# Mutating a minibinder against an M41 peptidase domain

The surface that the binder covers combines strands, loops and the sides of several helices, with hydrophobic, polar and charged residues close together. It belongs to a peptidase M41 domain-containing protein from Gammaproteobacteria, and the sequence here may be one domain of that protein.

Target: MTIKKEAAFHEAAHAVTAYYSKFHSIVLGIDLEDYGAGEIFVSLSKSKCIENGKPPSAETAKDKEVSKELAVILCSGYVGELIAAETDPSLNPSRSSAGPDYQLAVQNLKAAGLSHKYDFHHDNARTFLESKWDVVNKLAEHLFSVKKESAENIIKFIENA

Starting binder, 63 residues: DDVDYVVIYFRRRSKPDVDVLADRILESARDARRISIYDPPNDEIVTAKNAEEAAEFLRRLRR

Folding the sequences together gives this model.
Amino acid sequence: MTIKKEAAFHEAAHAVTAYYSKFHSIVLGIDLEDYGAGEIFVSLSKSKCIENGKPPSAETAKDKEVSKELAVILCSGYVGELIAAETDPSLNPSRSSAGPDYQLAVQNLKAAGLSHKYDFHHDNARTFLESKWDVVNKLAEHLFSVKKESAENIIKFIENA
Amino acid sequence: DDVDYVVIYFRRRSKPDVDVLADRILESARDARRISIYDPPNDEIVTAKNAEEAAEFLRRLRR
């Protein structure tokens, strides 16, 4: 399967959004080859939770602020594709490829007792990604070139961008 | 340092990829109490209660 540049922007957007988040971190890296559309792992971060006044436990995943943040991170993949396509018309954003992200966002919002509508979080993701677009773009180009990258190297890339 | 969940997308897999992923989860997400795995053949999200359940699910997909 040919790796699509949209997937690089999708995963880069997730990574940058998680990197700057208050409660979540990138773990296990990014791989564009093995799943046809890319993959990323995001987890609740103990150290970030402590820094931002939340218990460093799995129960914090149900905190309303934490769940809203995760929804923004999950929506950011498709939004990254949209922004990229605004400057490169050859890119073809795919909402259907982001189906799992939006399904998971809905599930996590519902588990926190929140509205399962993701529109607000989608719009917040766009505002954030526009403010960091240079970083997202650089990371996406790097990922498209190397196809696979460790969480440590992704974090270093973002820190030095 | 991480405690909660891992989002994984699946399509077709070689055996080494599934085993490597399961091992990475057991090493890196040992303390997780919720791991969400996307199962592309069934277009479903499966939620495991811990790293051991997630790894077991992944190894069953190897077939």

All structures and binding outcomes here come from computation, not from experiment. Mutations are always in the binder, and each design is built on and compared with the current lead. That is initially the starting sequence, which the model cannot place reliably on the target.

## Design 1: D4L, I8L, Y9K and V20D

What follows from three mutations in the first strand and one in the first helix?

Prediction: The design ranks higher and becomes the current lead. The binder now has a defined position, with its L4 against target L44, K46 and S57, and its L8 against target F41. Binder K9 forms salt bridges with target E11 and D101 and a hydrogen bond with H10, while binder D20 makes no lasting contact. Leucines on hydrophobic residues and a lysine among acids make chemical sense, but no single mutation can take the credit.

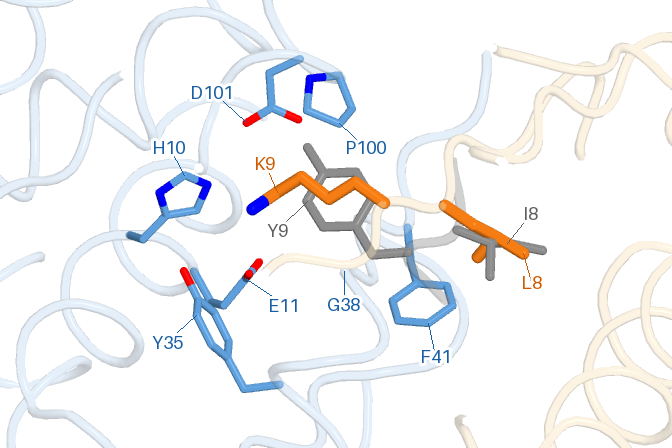
Y9K and I8L with target H10, E11, F41 and D101, showing old side chains in gray, new ones in orange and target residues in blue. Only one of the repeated predictions is pictured each time, with dashes for its possible hydrogen bonds; a bond that most other predictions lack is treated as absent in the text.

## Design 2: L8I and L21F

How do an isomer and an aromatic ring compare with these two leucines?

Prediction: They score below the current lead and are dropped. Both binder leucines, one from the strand and one from the helix, rest on target F41, and the mutant cannot be placed reliably. The fit around that ring may be sensitive to shape, though either mutation could be responsible.

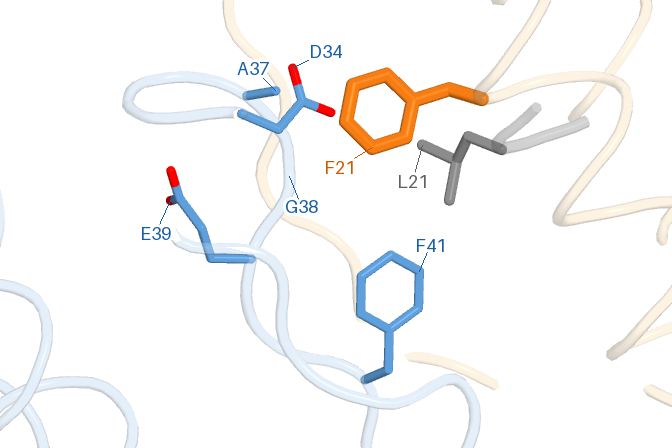
L21F near target E39 and F41.

## Design 3: Y5V, R11Y, L21V and R24N

What happens when strand, loop and helix all change?

Prediction: The combination is deleterious and is set aside. In the current lead, binder Y5 contacts target H24, L44, A61 and L70, binder R11 lies against target Y35, and binder L21 meets target F41. Binder R24 forms a salt bridge with target E39. The mutant has no dependable binding mode, so the cause cannot be narrowed down.

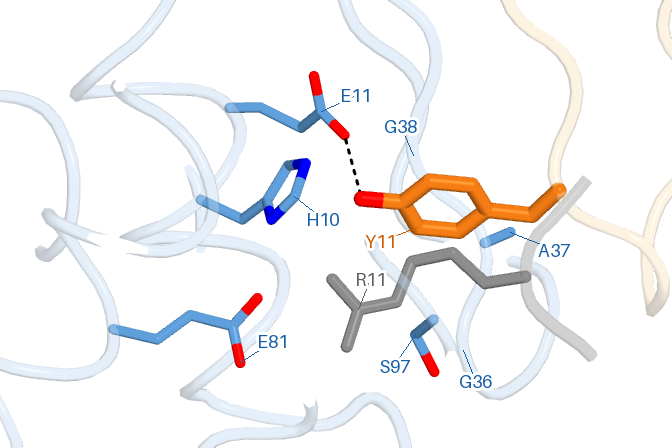
R11Y near target H10, E11 and S97.

## Design 4: D1N, F10V, R13G and D17K

What is the effect of four mutations around the interface's edge?

Prediction: Together they are neutral, and the current lead stays. Binder V10 and K17 settle against target Y35 and D34, respectively, where their predecessors only graze the target. Binder N1 remains peripheral, and R13G gives up a contact with target M1. These changes may cancel or may each matter little.

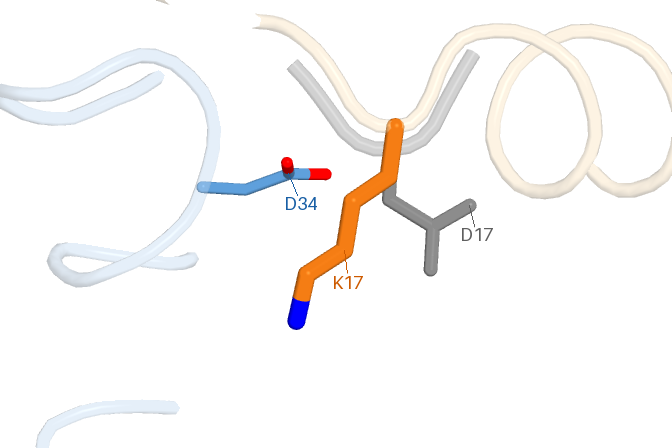
D17K beside target D34.

## Design 5: Y5A

How does the first strand respond when a tyrosine shrinks to alanine?

Prediction: Y5A is beneficial and joins the current lead. The tyrosine's contacts with target H24, A61 and L70 disappear, but the alanine still touches L44 and now forms a backbone hydrogen bond with it. Binder D2 and L4 also gain contacts with target S45. Removing the ring probably lets the two strands lie closer, so a side chain with many contacts can still be an obstacle.

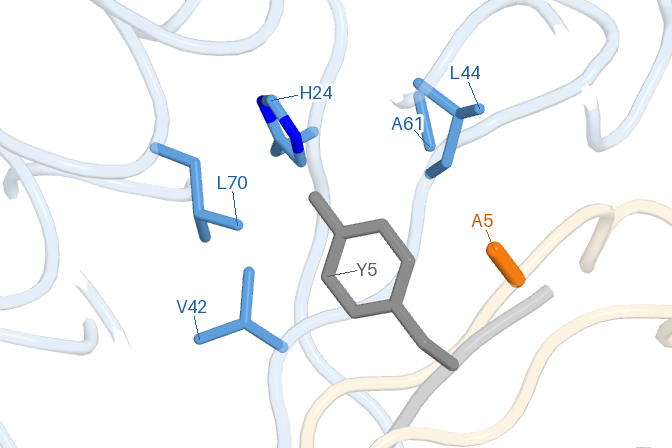
Y5A with target H24, L44, A61 and L70.

## Design 6: R33N

What does a shorter, uncharged side chain do in this binder loop?

Prediction: The design ranks lower and is not kept. The asparagine sits against target A58, which the arginine only brushes. The contacts do not explain the decline.

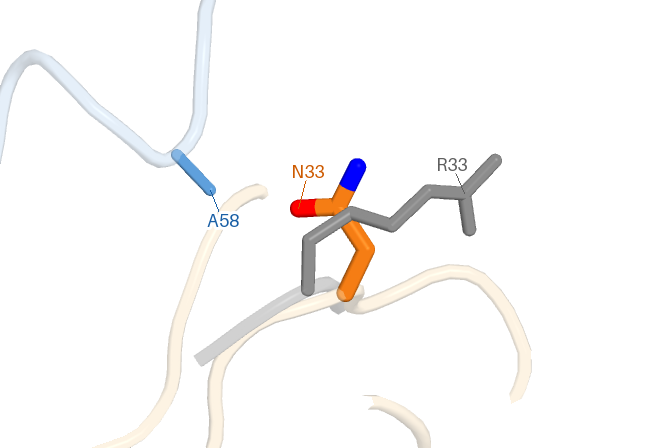
R33N beside target A58.

## Design 7: A5D and L21E

How do acids fare in the first strand and first helix?

Prediction: The pair scores far below the current lead and is discarded. Binder A5 and L21 normally lie against target L44 and F41, and without them the model finds no convincing placement. Burying a carboxylate against a hydrophobic residue costs it its water, a plausible penalty at either position.

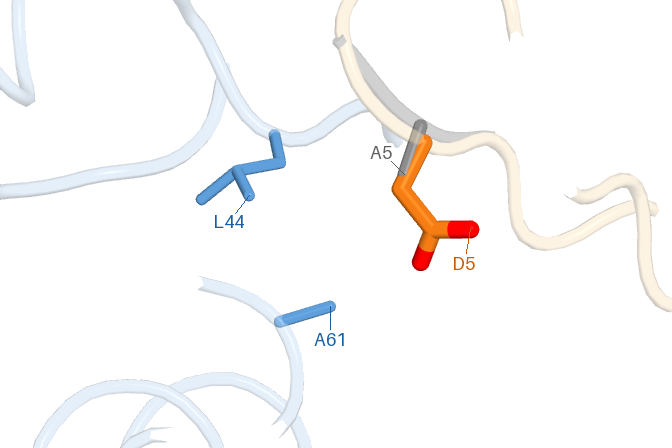
A5D near target L44 and A61.

## Design 8: P40Y

What comes of exchanging a loop proline for tyrosine?

Prediction: The design ranks far higher and takes over as the current lead. The proline makes no persistent target contact, whereas the tyrosine lies against target P100 and hydrogen bonds to target E39. Binder K9 and Y38 also gain contact with target L104. Aromatic rings stack well on proline, and this one probably extends the interface while helping its neighbours settle.

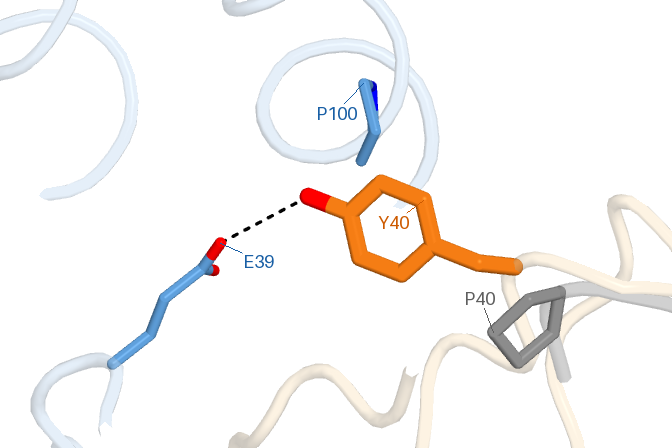
P40Y with target E39 and P100.

## Design 9: D43E and I45V

What do two conservative mutations in the third strand change?

Prediction: The effect is neutral, so neither is adopted. Binder V45 touches target Q103, L104 and Q107, just as isoleucine does. The hydrogen bonds from binder D43 to target Q103 and from binder Y40 to target E39 both vanish, while binder R34 gains one to target N108. Neither lost bond appears essential.

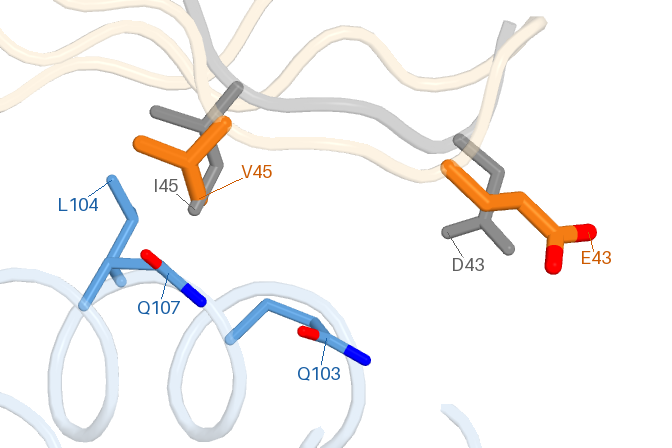
I45V and D43E with target Q103, L104 and Q107.

## Design 10: S36I

How does a branched hydrophobic residue compare with serine in the second strand?

Prediction: S36I is strongly deleterious and is left behind. Both side chains only skim target L104, Q107 and N108, and the hydrogen bond to target Q103 passes from binder D43 to binder Y38. These small shifts do not account for so large a drop, although isoleucine may be too bulky here.

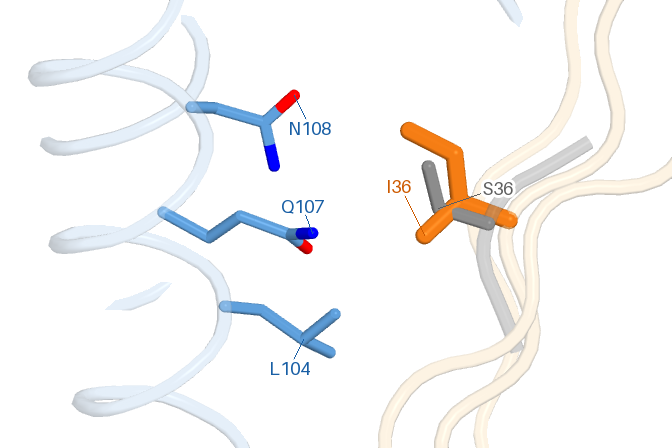
S36I near target L104, Q107 and N108.

## Design 11: L4D

What happens when binder position 4 returns to its starting residue?

Prediction: The design ranks far lower, and the leucine stays. It pairs with the backbone of target L44 and nestles among L44, S45, K46, P56 and S57. With aspartate, the binding mode becomes uncertain. Even with a target lysine nearby, this site seems to favor a nonpolar side chain over an acid.

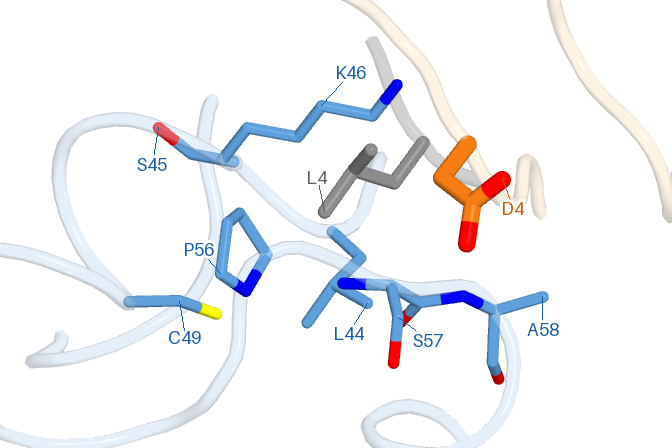
L4D with target L44, K46, P56 and S57.

## Design 12: R34H and Y40M

What results from histidine in the second strand and methionine in the following loop?

Prediction: This design scores far below the current lead and goes no further. R34H removes a positive charge near target K62, which might be expected to help, but the histidine hardly reaches target A58. Binder M40 still touches target P100 without bonding to E39. Loss of the aromatic ring may matter, but the two mutations cannot be separated.

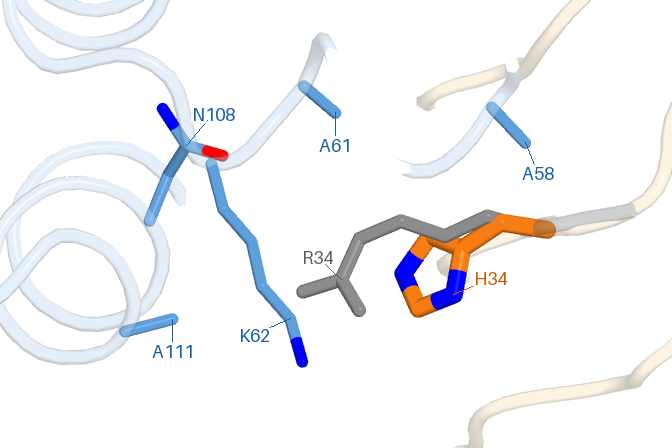
R34H near target A58, K62 and N108.

## Design 13: Y38L

How does leucine compare with tyrosine in the second strand?

Prediction: Y38L is deleterious, and the tyrosine is retained. Both residues contact target P100 and L104, though the flat ring may cover them better. Binder K9 also trades its salt bridge to target E39 for one to E11, plus hydrogen bonds to H10 and H14. Those new polar contacts are evidently not enough to compensate.

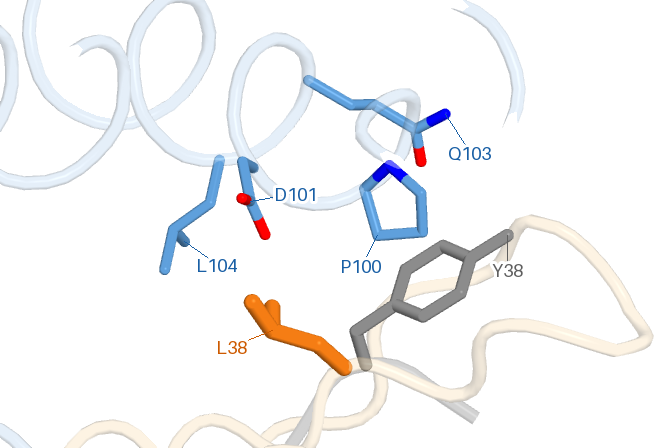
Y38L with target P100 and L104.

## Design 14: L4S

What does a small, uncharged polar residue do at binder position 4?

Prediction: L4S ranks far lower and is rejected. Serine keeps the backbone hydrogen bond to target L44 and touches K46 and A58, but loses the leucine's packing against L44, S45, P56 and S57. Taken with L4D, this suggests that the site needs hydrophobic bulk as well as strand pairing.

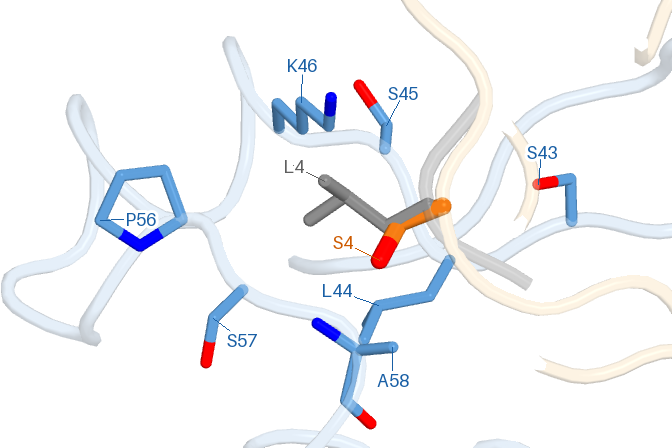
L4S with target L44, K46, P56 and A58.

## Design 15: K9R and Y38I

What follows from changing two binder residues that both meet target P100 and L104?

Prediction: The pair is strongly deleterious, leaving the current lead unchanged. Binder I38 keeps both contacts. Binder R9 instead lies against target H14 and forms a salt bridge with E11, giving up the lysine's packing and its bridges to E39 and D101. Arginine may fit differently despite its matching charge, but Y38L suggests that losing the ring also contributes.

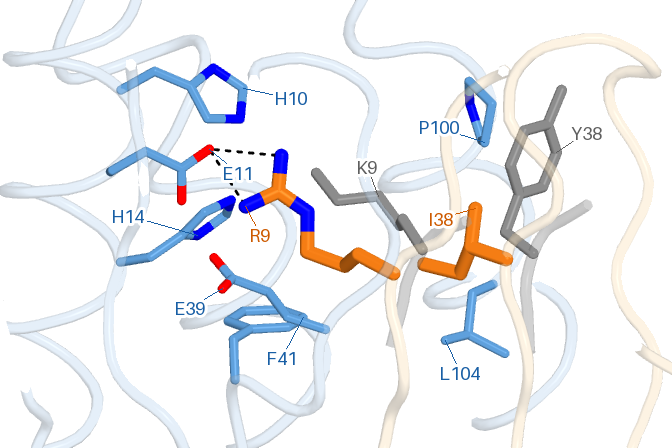
K9R and Y38I with target E11, H14, E39, P100 and L104.

## Design 16: F10V and V18R

What is the effect of a smaller strand residue together with a charged helix residue?

Prediction: The design scores above the current lead and replaces it. Neither old residue holds a target contact; binder V10 only grazes target E39, and binder R18 makes no lasting contact either. Binder R12 now lies against target Y35 and takes over the salt bridge to E39 from binder K9. The benefit may be indirect, and because F10V also appears in the neutral design 4, its own contribution is unclear.

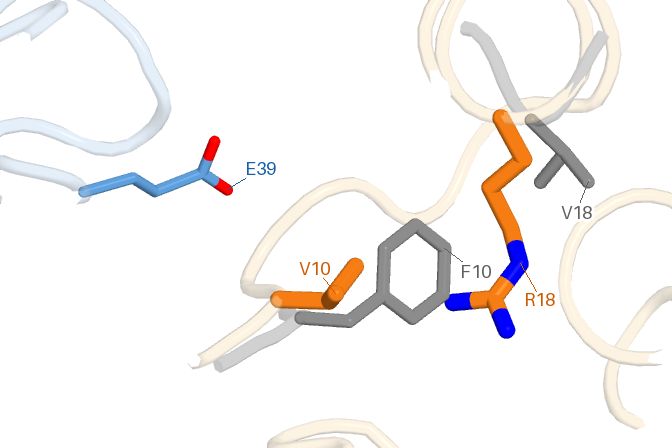
F10V and V18R with target E39.

## Design 17: V7T and D17A

How do a hydroxyl in the first strand and one less acid in the first helix affect the design?

Prediction: They are neutral and are not carried forward. Binder T7 keeps valine's backbone bond to target V42 and its contact with L104, but loses L70. D17A removes only a glancing contact with target Y35. Threonine's valine-like shape may explain the tolerance.

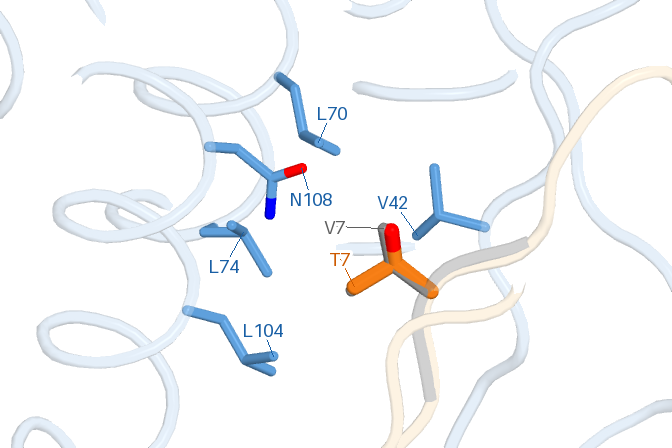
V7T with target V42, L70 and L104.

## What this target wants from a binder

Design 16 is the best overall, carrying D4L, Y5A, I8L, Y9K, F10V, V18R, V20D and P40Y. It ranks far above the start, and its interface is predicted with confidence.

Final binder: DDVLAVVLKVRRRSKPDRDDLADRILESARDARRISIYDYPNDEIVTAKNAEEAAEFLRRLRR

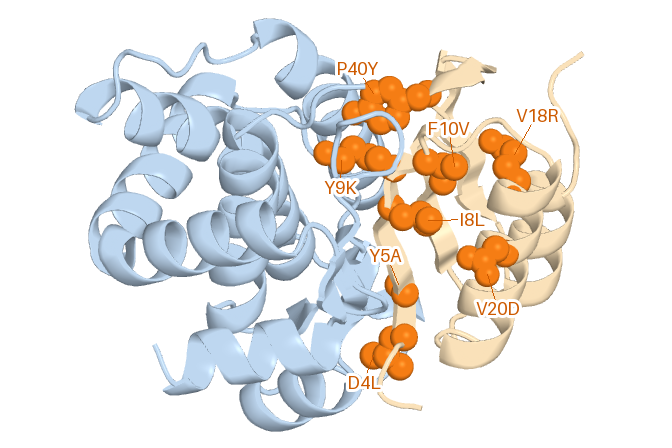
The final complex, with the target in pale blue, the binder in pale orange and side chains that differ from the start as orange spheres.

The predictions favor a binder strand that pairs with the backbone of target V42 and L44, with binder D2 hydrogen bonding to target S45 and S47. Along that strand, binder position 4 needs a hydrophobic residue such as leucine, position 5 does best with a small alanine, and position 7 accepts valine or threonine. Leucines at binder positions 8 and 21 cover target F41, although neither is tested alone.

Around target P100 and L104, the predictions favor tyrosines at binder positions 38 and 40, with isoleucine or valine at 45. Binder K9 and R12 supply positive charges for target D101 and E39, respectively.

The predictions argue against aspartate or serine at binder position 4, asparagine at 33, isoleucine at 36 and leucine at 38. With less certainty, they also discourage acids at 5 and 21 and arginine at 9. Added contacts alone do not ensure better predicted binding; how each side chain fits appears to matter more.